Tuning an antibody against a MarR family regulator

The target, a MarR family transcriptional regulator from Pyrodictiaceae (possibly just one domain of it): MFFKTKTWRNLPLEYLILEELERRGGRARDSELYEAISGQTSATFAELLKALMKLEMQGLVEVIVVKEDVREVRLARQTR

The starting antibody Fv, with heavy and light variable domains: VH: EVQLVESGGGLVQPGGSLRLSCAASGFTLLFAKIHWVRQAPGKGLEWVGLILDILEFTIYDPKFQDRATISADNSKNTAYLQMNSLRAEDTAVYYCARWKGLKFDYWGQGTLVTVSS VL: DIQMTQSPSSLSASVGDRVTITCRASRDIKKYLNWYQQKPGKAPKVLIYYADKLHEGVPSRFSGSGSGTDYTLTISSLQPEDFATYYCLQHYGAILTFGQGTKVEIK

A model of the two together, with the target as the first chain:
Amino acid sequence: MFFKTKTWRNLPLEYLILEELERRGGRARDSELYEAISGQTSATFAELLKALMKLEMQGLVEVIVVKEDVREVRLARQTR
Amino acid sequence: EVQLVESGGGLVQPGGSLRLSCAASGFTLLFAKIHWVRQAPGKGLEWVGLILDILEFTIYDPKFQDRATISADNSKNTAYLQMNSLRAEDTAVYYCARWKGLKFDYWGQGTLVTVSS
Amino acid sequence: DIQMTQSPSSLSASVGDRVTITCRASRDIKKYLNWYQQKPGKAPKVLIYYADKLHEGVPSRFSGSGSGTDYTLTISSLQPEDFATYYCLQHYGAILTFGQGTKVEIK
């Protein structure tokens, strides 16, 4: 079997993002989140960005543009 | 201060059902990961499942999938565990606990469910 | 899914002894392992999270170590208040799994 399908028993990408942020003390770069999660899911970077926007709309994270195509993601105060 | 209080335990007949409550204070349950953990008398801890209400997300140990439902009522800041088709081996103290910072940081004191004829 | 094998199931030790408790996972759990203490009639409380991080307020005689599948809780100098049952918990998988527990009795 050349490629492995990891089964995170219906864990949504949003949940994986939140867990990784907690592991890192509440903040991370979008590239760092992607790298940490990509081994656990087949999600693309574009799907990660969409999930981050959804989490921000729900008030769970804050997404801060640091420079072109670089974002810092922080757990919102309520979730920290 | 953070507090979790379970209620709704008691004596039930085999085949019966019960709904347990987990009333939270000191934080907003909607944004929190709330888990249910049980412990049969003299036995170890057993994870039942979790809810993160804002994502409408629940996970259950497959052992309970067909007969347990975890839900929440945001207006009451309360989570629930509904158990159906109860058996003697479901006799346990049932805890709710908050998962934050990669750990269970607060637990309730538990509510005892006894399933007996 | 991920099984946790905890050993020993019980032990007796004297005040001042060094105590070690181990957990073995059925797969690599990437340090997603916590240790909990439970005294009779009470809810558990966390001692160690992420394999080796000490929770606030926990005495420094408690420490955790390990990686991969093998993890250890150490109590460097056992105190009378450490009489309790200890559980490991893996949280790498979607389904969380406790070890069977280790009862520590003080002689």
């Amino acid at each position: 079997m050349f490629f492995k399908t990891k089964t995170w028993r219906n864990l949504p990408l949003e949940y994986l993002i939140l867990e990784e942020l907690e592991r890192r003390g509440g903040r991370a770069r979008d590239s760092e989140l992607y790298e940490a999660i990509s081994g656990q899911t087949s999600a693309t970077f574009a799907e990660l960005l969409k999930a981050l926007m959804k989490l921000e709309m729900q008030g769970l994270v804050e997404v801060i543009v640091v420079k072109e195509d670089v974002r810092e993601v922080r757990l919102a105060r309520q979730t920290r | 201060e953070v507090q979790l209080v379970e209620s709704g335990g008691g004596l039930v007949q085999p085949g019966g059902s019960l709904r347990l409550s987990c009333a939270a204070s000191g934080f907003t349950l909607l944004f929190a990961k709330i888990h249910w953990v049980r412990q049969a008398p003299g036995k170890g801890l057993e994870w039942v499942g979790l809810i993160l209400d804002i994502l409408e997300f629940t996970i259950y140990d497959p052992k309970f999938q067909d007969r347990a439902t975890i839900s929440a009522d945001n207006s009451k800041n309360t989570a629930y565990l509904q158990m159906n088709s109860l058996r003697a081996e479901d006799t346990a103290v049932y805890y709710c606990a908050r998962w934050k910072g990669l750990k269970f940081d607060y637990w309730g004191q538990g509510t005892l469910v006894t399933v007996s004829s | 899914d991920i099984q946790m094998t905890q050993s020993p199931s019980s032990l007796s030790a004297s005040v001042g002894d060094r105590v070690t408790i181990t957990c073995r996972a059925s797969r690599d759990i990437k340090k997603y392992l916590n240790w909990y203490q439970q005294k009779p009639g009470k809810a558990p409380k966390v001692l160690i999270y992420y394999a080796d991080k000490l929770h606030e307020g926990v005495p420094s005689r408690f420490s955790g170590s390990g990686s991969g599948t093998d993890y250890t809780l150490t109590i460097s100098s056992l105190q009378p208040e450490d009489f309790a049952t200890y559980y490991c918990l893996q949280h790498y998988g979607a389904i969380l799994t406790f070890g069977q527990g280790t009862k520590v009795e003080i002689k």

The site has an oily patch formed by the target's Leu11, Pro12, Tyr15 and Leu60, beside a charged helical stretch carrying Glu19, Glu22 and Arg23. Heavy-chain CDR-H2 covers the patch, CDR-H3 reaches Glu22 and Arg80, and the light chain meets Trp8, Leu11 and Arg23.

All structures and binding effects here are computed, not measured. Residues are numbered sequentially along each chain, rather than by an antibody scheme. Each trial modifies the incumbent, the best design so far, and is compared with it.

Trial 1. Light-chain Tyr50 grazes the target's Arg23, and light-chain Ile95 has no steady contact. Would swapping tyrosine 50 to arginine and isoleucine 95 to proline give better or worse binding?

Prediction: Worse, with no reliable pose, so the incumbent stays. Arginine may repel Arg23, or proline may distort CDR-L3.

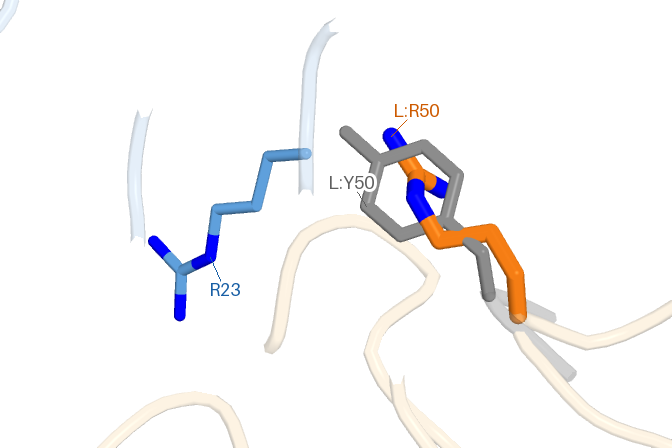
Light-chain tyrosine 50 to arginine near Arg23, with the old side chain gray, the new one orange and target residues blue. Only one of the repeated predictions is pictured each time, with dashes for its possible hydrogen bonds; some don't hold up in repeat predictions, and the text doesn't count them.

Trial 2. Light-chain Arg27 brushes the target's Lys6, while light-chain Tyr32 rests on Arg23. Does swapping arginine 27 to serine and tyrosine 32 to arginine weaken or strengthen the grip?

Prediction: Neither, and the incumbent stays. Ser27 has no steady contact, and Arg32 sits near the target's Arg9 and Arg23. Removing one positive charge near the target may offset adding another.

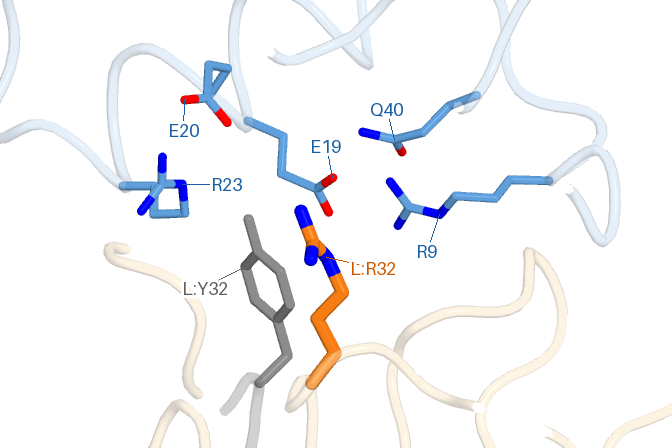
Light-chain tyrosine 32 to arginine, with the target's Arg9, Glu19 and Arg23.

Trial 3. Heavy-chain Ile54 leans on the target's Leu60, and light-chain Tyr50 skims Arg23. Does swapping isoleucine 54 to valine and tyrosine 50 to histidine strengthen binding?

Prediction: No, it stays about the same, and neither swap is kept. Valine still reaches Leu60, and histidine gives up only a marginal contact.

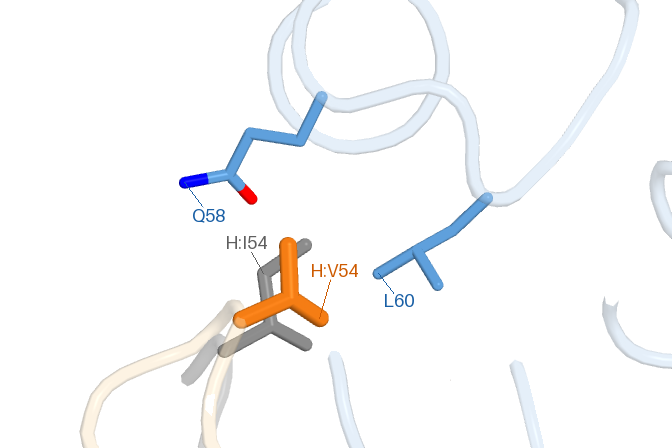
Heavy-chain isoleucine 54 to valine, with the target's Gln58 and Leu60.

Trial 4. Heavy-chain Lys33 lies against the target's Tyr15 and forms salt bridges with Glu19 and Glu22. Heavy-chain Leu55 touches Glu14 and Leu60. Would lysine 33 to leucine with leucine 55 to phenylalanine bind better or worse?

Prediction: Far worse, with no dependable pose, so both are dropped. Leucine cannot balance the two glutamates, and phenylalanine may crowd its neighbors. Either could be responsible.

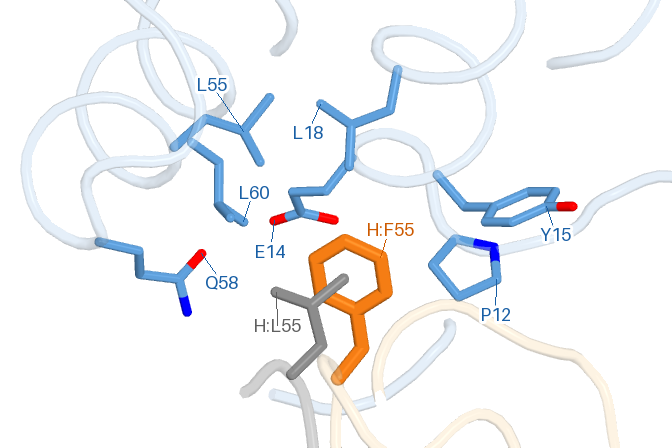
Heavy-chain leucine 55 to phenylalanine, with the target's Glu14, Tyr15 and Leu60.

Trial 5. Heavy-chain Gly101 hydrogen-bonds through its backbone to the target's Glu22, and light-chain Tyr92 rests on Trp8. Do glycine 101 to tyrosine and tyrosine 92 to arginine loosen or tighten the grip?

Prediction: The grip is essentially unchanged, as is the incumbent. Tyr101 keeps the bond and nestles against the target's Glu22, Gly25, Leu75 and Arg80. Arg92 leaves Trp8 and only grazes Arg23, so gain and loss may cancel.

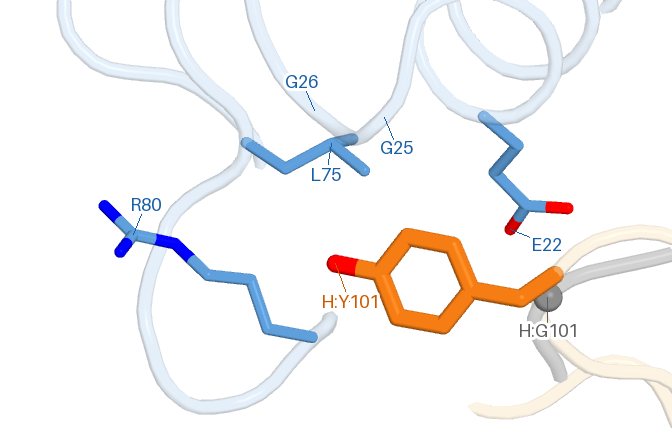
Heavy-chain glycine 101 to tyrosine, with the target's Glu22, Gly25, Leu75 and Arg80.

Trial 6. Heavy-chain Ile59 and light-chain Ala94 both touch the target's Leu11. Does swapping isoleucine 59 to leucine and alanine 94 to isoleucine improve binding?

Prediction: No, it is about the same, and the incumbent holds. The pose shifts, and both new side chains meet Trp8 instead. Heavy-chain Leu55 gains Tyr15, and the backbones of light-chain His91 and Tyr92 bond to Arg23. This looks like an even trade of contacts.

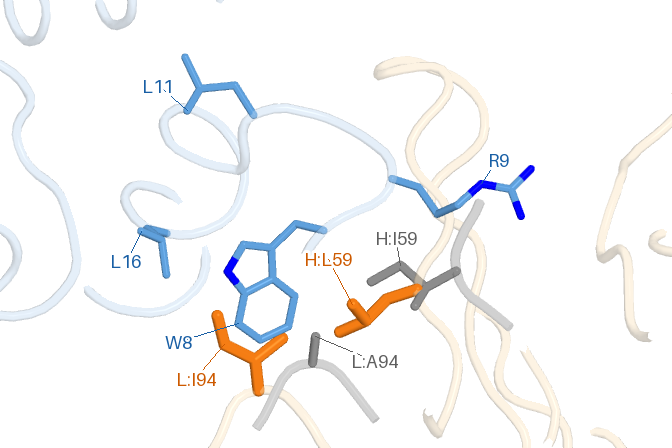
Light-chain alanine 94 to isoleucine and heavy-chain isoleucine 59 to leucine, with the target's Trp8 and Leu11.

Trial 7. Heavy-chain Leu55 sits against the target's Glu14 and Leu60, and light-chain Ala94 against Leu11. Would leucine 55 to asparagine with alanine 94 to serine bind better or worse?

Prediction: Far worse, with no convincing pose, so neither is kept. Both put polar groups against oily surface, where they probably shed water without finding a hydrogen-bond partner.

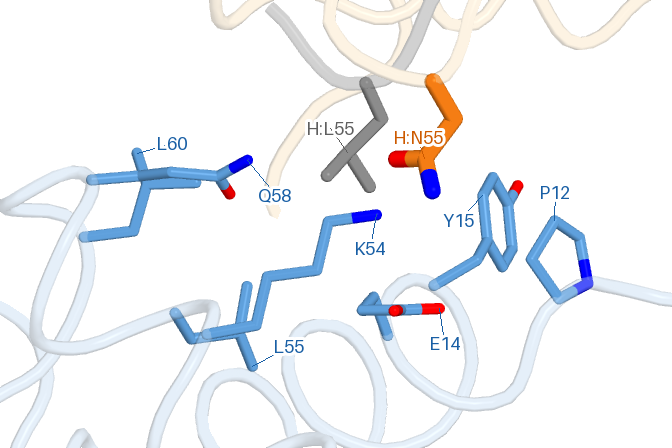
Heavy-chain leucine 55 to asparagine, with the target's Glu14, Tyr15 and Leu60.

Trial 8. Light-chain Tyr32 contacts the target's Arg23, and light-chain Ala94 contacts Leu11. Do tyrosine 32 to phenylalanine and alanine 94 to tyrosine weaken or strengthen the grip?

Prediction: They strengthen it, and this becomes the incumbent. Phe32 stays on Arg23. Tyr94 spreads across the target's Leu11, Tyr15, Leu16 and Glu19 and hydrogen-bonds to Gln40. As the pose shifts, heavy-chain Leu55 and Ile59 gain Tyr15, Leu55 eases off Leu60, and the light-chain His91 backbone bonds to Arg23. A long ring with a polar tip plausibly suits this mixed surface, though neither swap is tested alone.

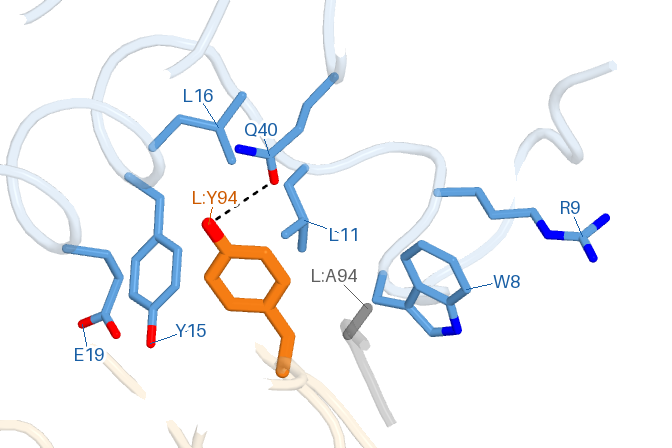
Light-chain alanine 94 to tyrosine, with the target's Leu11, Tyr15, Leu16, Glu19 and Gln40.

Trial 9. Heavy-chain Leu52 presses on the target's Tyr15, and light-chain Phe32 on Arg23. Does swapping leucine 52 to threonine and phenylalanine 32 to leucine strengthen binding?

Prediction: No, it gets far weaker, with no reliable pose, and the incumbent stays. Threonine may cover Tyr15 poorly, and leucine lacks a flat face to lay against arginine.

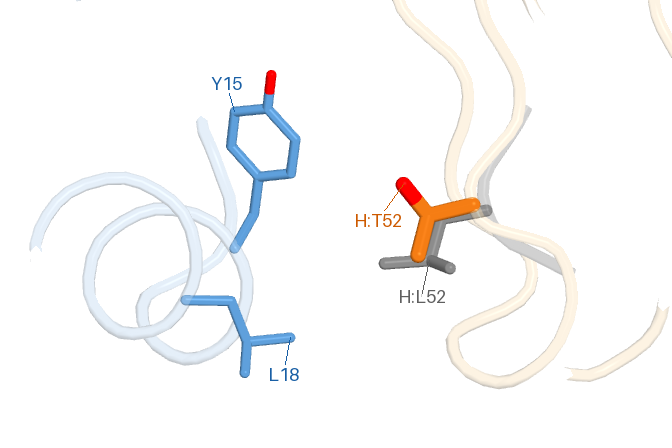
Heavy-chain leucine 52 to threonine, with the target's Tyr15 and Leu18.

Trial 10. Heavy-chain Phe31 touches the target's Gln78, while heavy-chain Phe57 covers Leu11, Pro12 and Tyr15. Would phenylalanine 31 to leucine with phenylalanine 57 to tryptophan bind better or worse?

Prediction: Far worse, and both are discarded. No trustworthy pose emerges. Tryptophan may be too bulky for the space phenylalanine fills, although the swap at 31 could contribute.

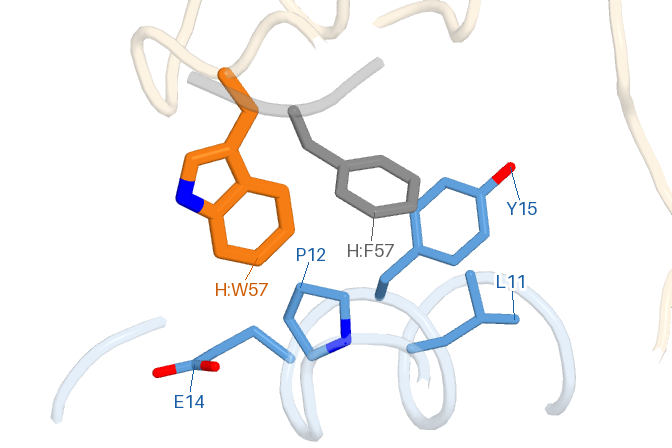
Heavy-chain phenylalanine 57 to tryptophan, with the target's Leu11, Pro12 and Tyr15.

Trial 11. Heavy-chain Thr28 has no steady contact, and heavy-chain Leu52 rests on the target's Tyr15. Do threonine 28 to valine and leucine 52 to aspartate loosen or tighten the grip?

Prediction: They loosen it greatly, leaving no dependable pose, and the incumbent holds. The likelier cause is aspartate, which brings a negative charge to an aromatic contact on an already acidic helix.

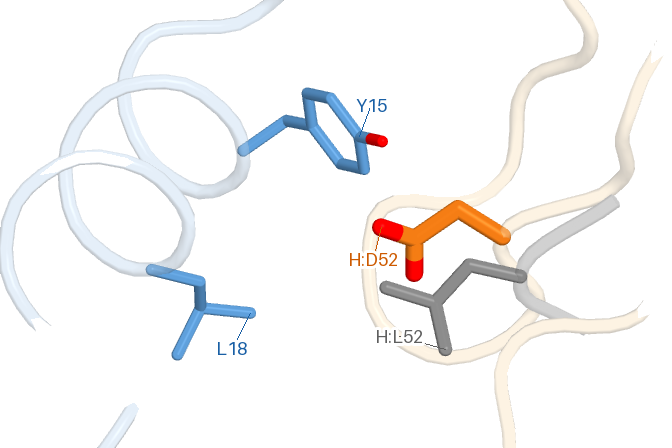
Heavy-chain leucine 52 to aspartate, laid onto the incumbent's pose, with the target's Tyr15 and Leu18.

Trial 12. The backbone of heavy-chain Gly101 bonds to the target's Glu22, and that of light-chain Tyr92 now bonds to Arg23. Does swapping glycine 101 to asparagine and tyrosine 92 to glutamate strengthen binding?

Prediction: Yes, and this becomes the incumbent. Both backbone bonds persist, so the contacts do not explain the gain. Glutamate may be attracted to Arg23, but no salt bridge appears.

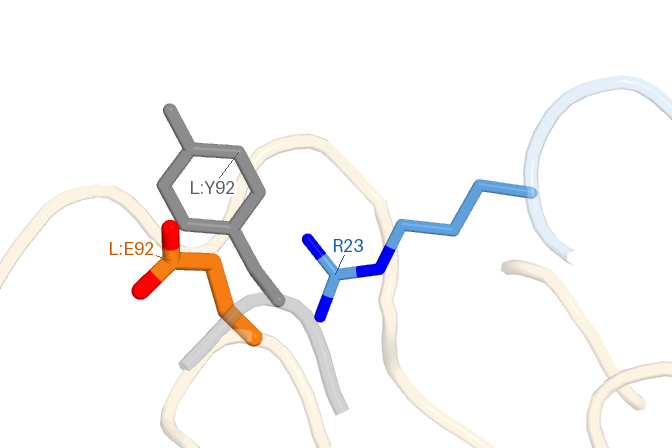
Light-chain tyrosine 92 to glutamate, with the target's Arg23.

Trial 13. Heavy-chain Leu55 lies among the target's Glu14, Tyr15 and Leu60, while heavy-chain Glu56 has no steady partner. Would leucine 55 to phenylalanine with glutamate 56 to leucine bind better or worse?

Prediction: Far worse, without a convincing pose, so neither is kept. Phe55 has now accompanied a large drop with two different partners, suggesting that the ring fits poorly here.

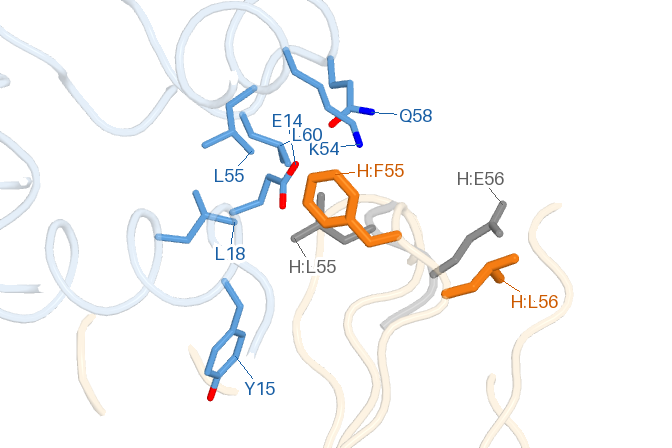
Heavy-chain leucine 55 to phenylalanine and glutamate 56 to leucine, with the target's Glu14, Tyr15 and Leu60.

Trial 14. Heavy-chain Ile54 contacts the target's Gln58 and Leu60. Heavy-chain Lys100 lies along Arg80 and hydrogen-bonds to its backbone. Do isoleucine 54 to glycine and lysine 100 to glutamine weaken or strengthen the grip?

Prediction: They weaken it sharply, with no reliable pose, and the incumbent stays. Glycine removes the packing that valine preserved and may loosen the loop. Glutamine loses lysine's charge and reach, which may matter at the target's chain end.

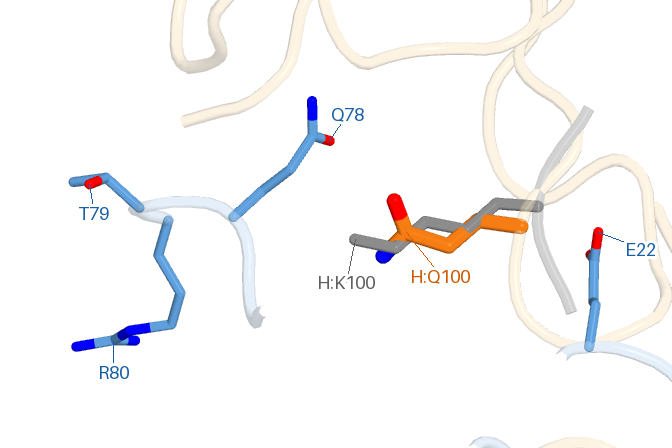
Heavy-chain lysine 100 to glutamine, with the target's Glu22, Gln78, Thr79 and Arg80.

Trial 15. Heavy-chain Asn101 bonds through its backbone to the target's Glu22, and light-chain Phe32 rests on Arg23. Does swapping asparagine 101 to isoleucine and phenylalanine 32 to aspartate improve binding?

Prediction: No, it gets far weaker, and both are dropped. No trustworthy pose forms, despite an acid being offered to Arg23. Aspartate may be too short to replace the ring, or isoleucine's branch near the backbone may strain CDR-H3.

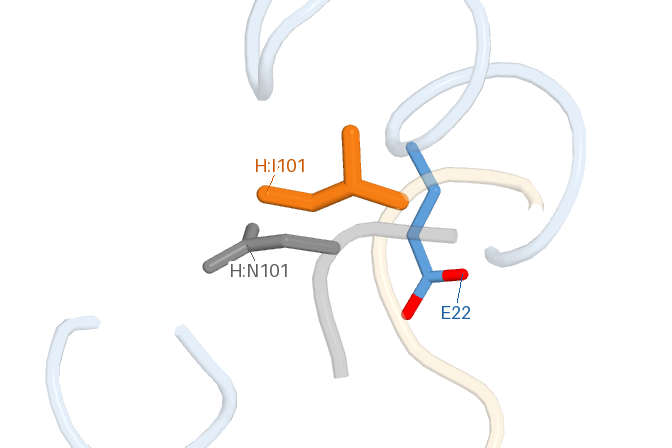
Heavy-chain asparagine 101 to isoleucine, with the target's Glu22.

Trial 16. Heavy-chain Leu52 sits on the target's Tyr15, and the light-chain Glu92 backbone bonds to Arg23. Would leucine 52 to aspartate with glutamate 92 to proline bind better or worse?

Prediction: Far worse, and the incumbent holds. In a different pose, Asp52 hardly reaches Tyr15, while Pro92 meets the target's Trp8 and makes a backbone bond to Arg9. Aspartate again seems unsuited to Tyr15, and proline may reshape CDR-L3.

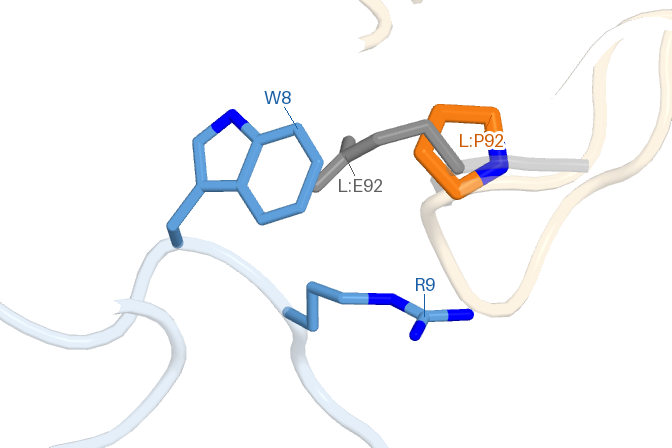
Light-chain glutamate 92 to proline, with the old binder laid onto the new pose, beside the target's Trp8 and Arg9.

Trial 17. Heavy-chain Phe31 touches the target's Gln78, and heavy-chain Ala32 has no steady contact. Do phenylalanine 31 to isoleucine and alanine 32 to histidine loosen or tighten the grip?

Prediction: They tighten it, making this the incumbent. Ile31 keeps Gln78 and reaches Leu60, while His32 brushes Gln78 and Thr79. Better coverage of this edge may explain the gain, though the two swaps cannot be separated.

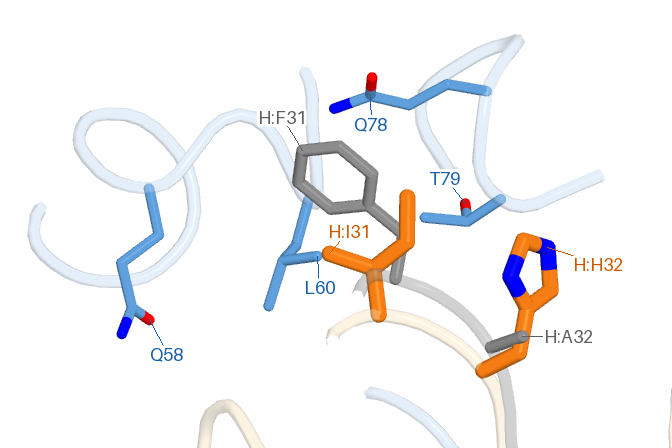
Heavy-chain phenylalanine 31 to isoleucine and alanine 32 to histidine, with the target's Gln58, Leu60, Gln78 and Thr79.

The best design overall carries heavy-chain Ile31, His32 and Asn101 with light-chain Phe32, Glu92 and Tyr94. It has a confidently modelled interface and is predicted to bind far better than the start.

Its sequence: VH: EVQLVESGGGLVQPGGSLRLSCAASGFTLLIHKIHWVRQAPGKGLEWVGLILDILEFTIYDPKFQDRATISADNSKNTAYLQMNSLRAEDTAVYYCARWKNLKFDYWGQGTLVTVSS VL: DIQMTQSPSSLSASVGDRVTITCRASRDIKKFLNWYQQKPGKAPKVLIYYADKLHEGVPSRFSGSGSGTDYTLTISSLQPEDFATYYCLQHEGYILTFGQGTKVEIK

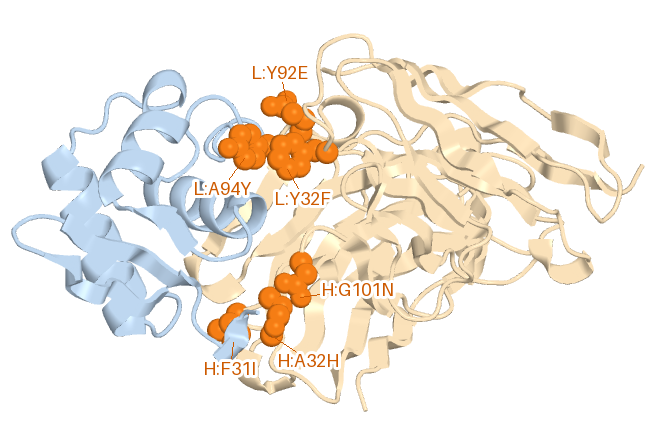
The final complex, target pale blue and binder pale orange, with side chains that differ from the start as orange spheres.

What does this target want? With the caution that every swap came in a pair, the predictions favor a snug hydrophobic cover over its Leu11, Pro12, Tyr15 and Leu60. That means leucines at heavy-chain 52 and 55, phenylalanine at 57, isoleucine at 31 and 59, and isoleucine or valine at 54. Tyrosine at light-chain 94 extends the cover and hydrogen-bonds to the target's Gln40.

On the charged side, they favor keeping heavy-chain Lys33 against the target's Glu19 and Glu22, and heavy-chain Lys100 at Arg80. Backbone bonds run from heavy-chain 101 and 102 to Glu22 and from light-chain 91 and 92 to Arg23, with asparagine at 101 and glutamate at 92 the preferred pair. Light-chain 32 seems to suit a flat group against Arg23, with phenylalanine in the best design and tyrosine or arginine tolerated.

The predictions argue against polar residues at heavy-chain 52 and 55, larger side chains at 55 and 57, glycine at 54, leucine or aspartate at light-chain 32, and prolines at light-chain 92 or 95.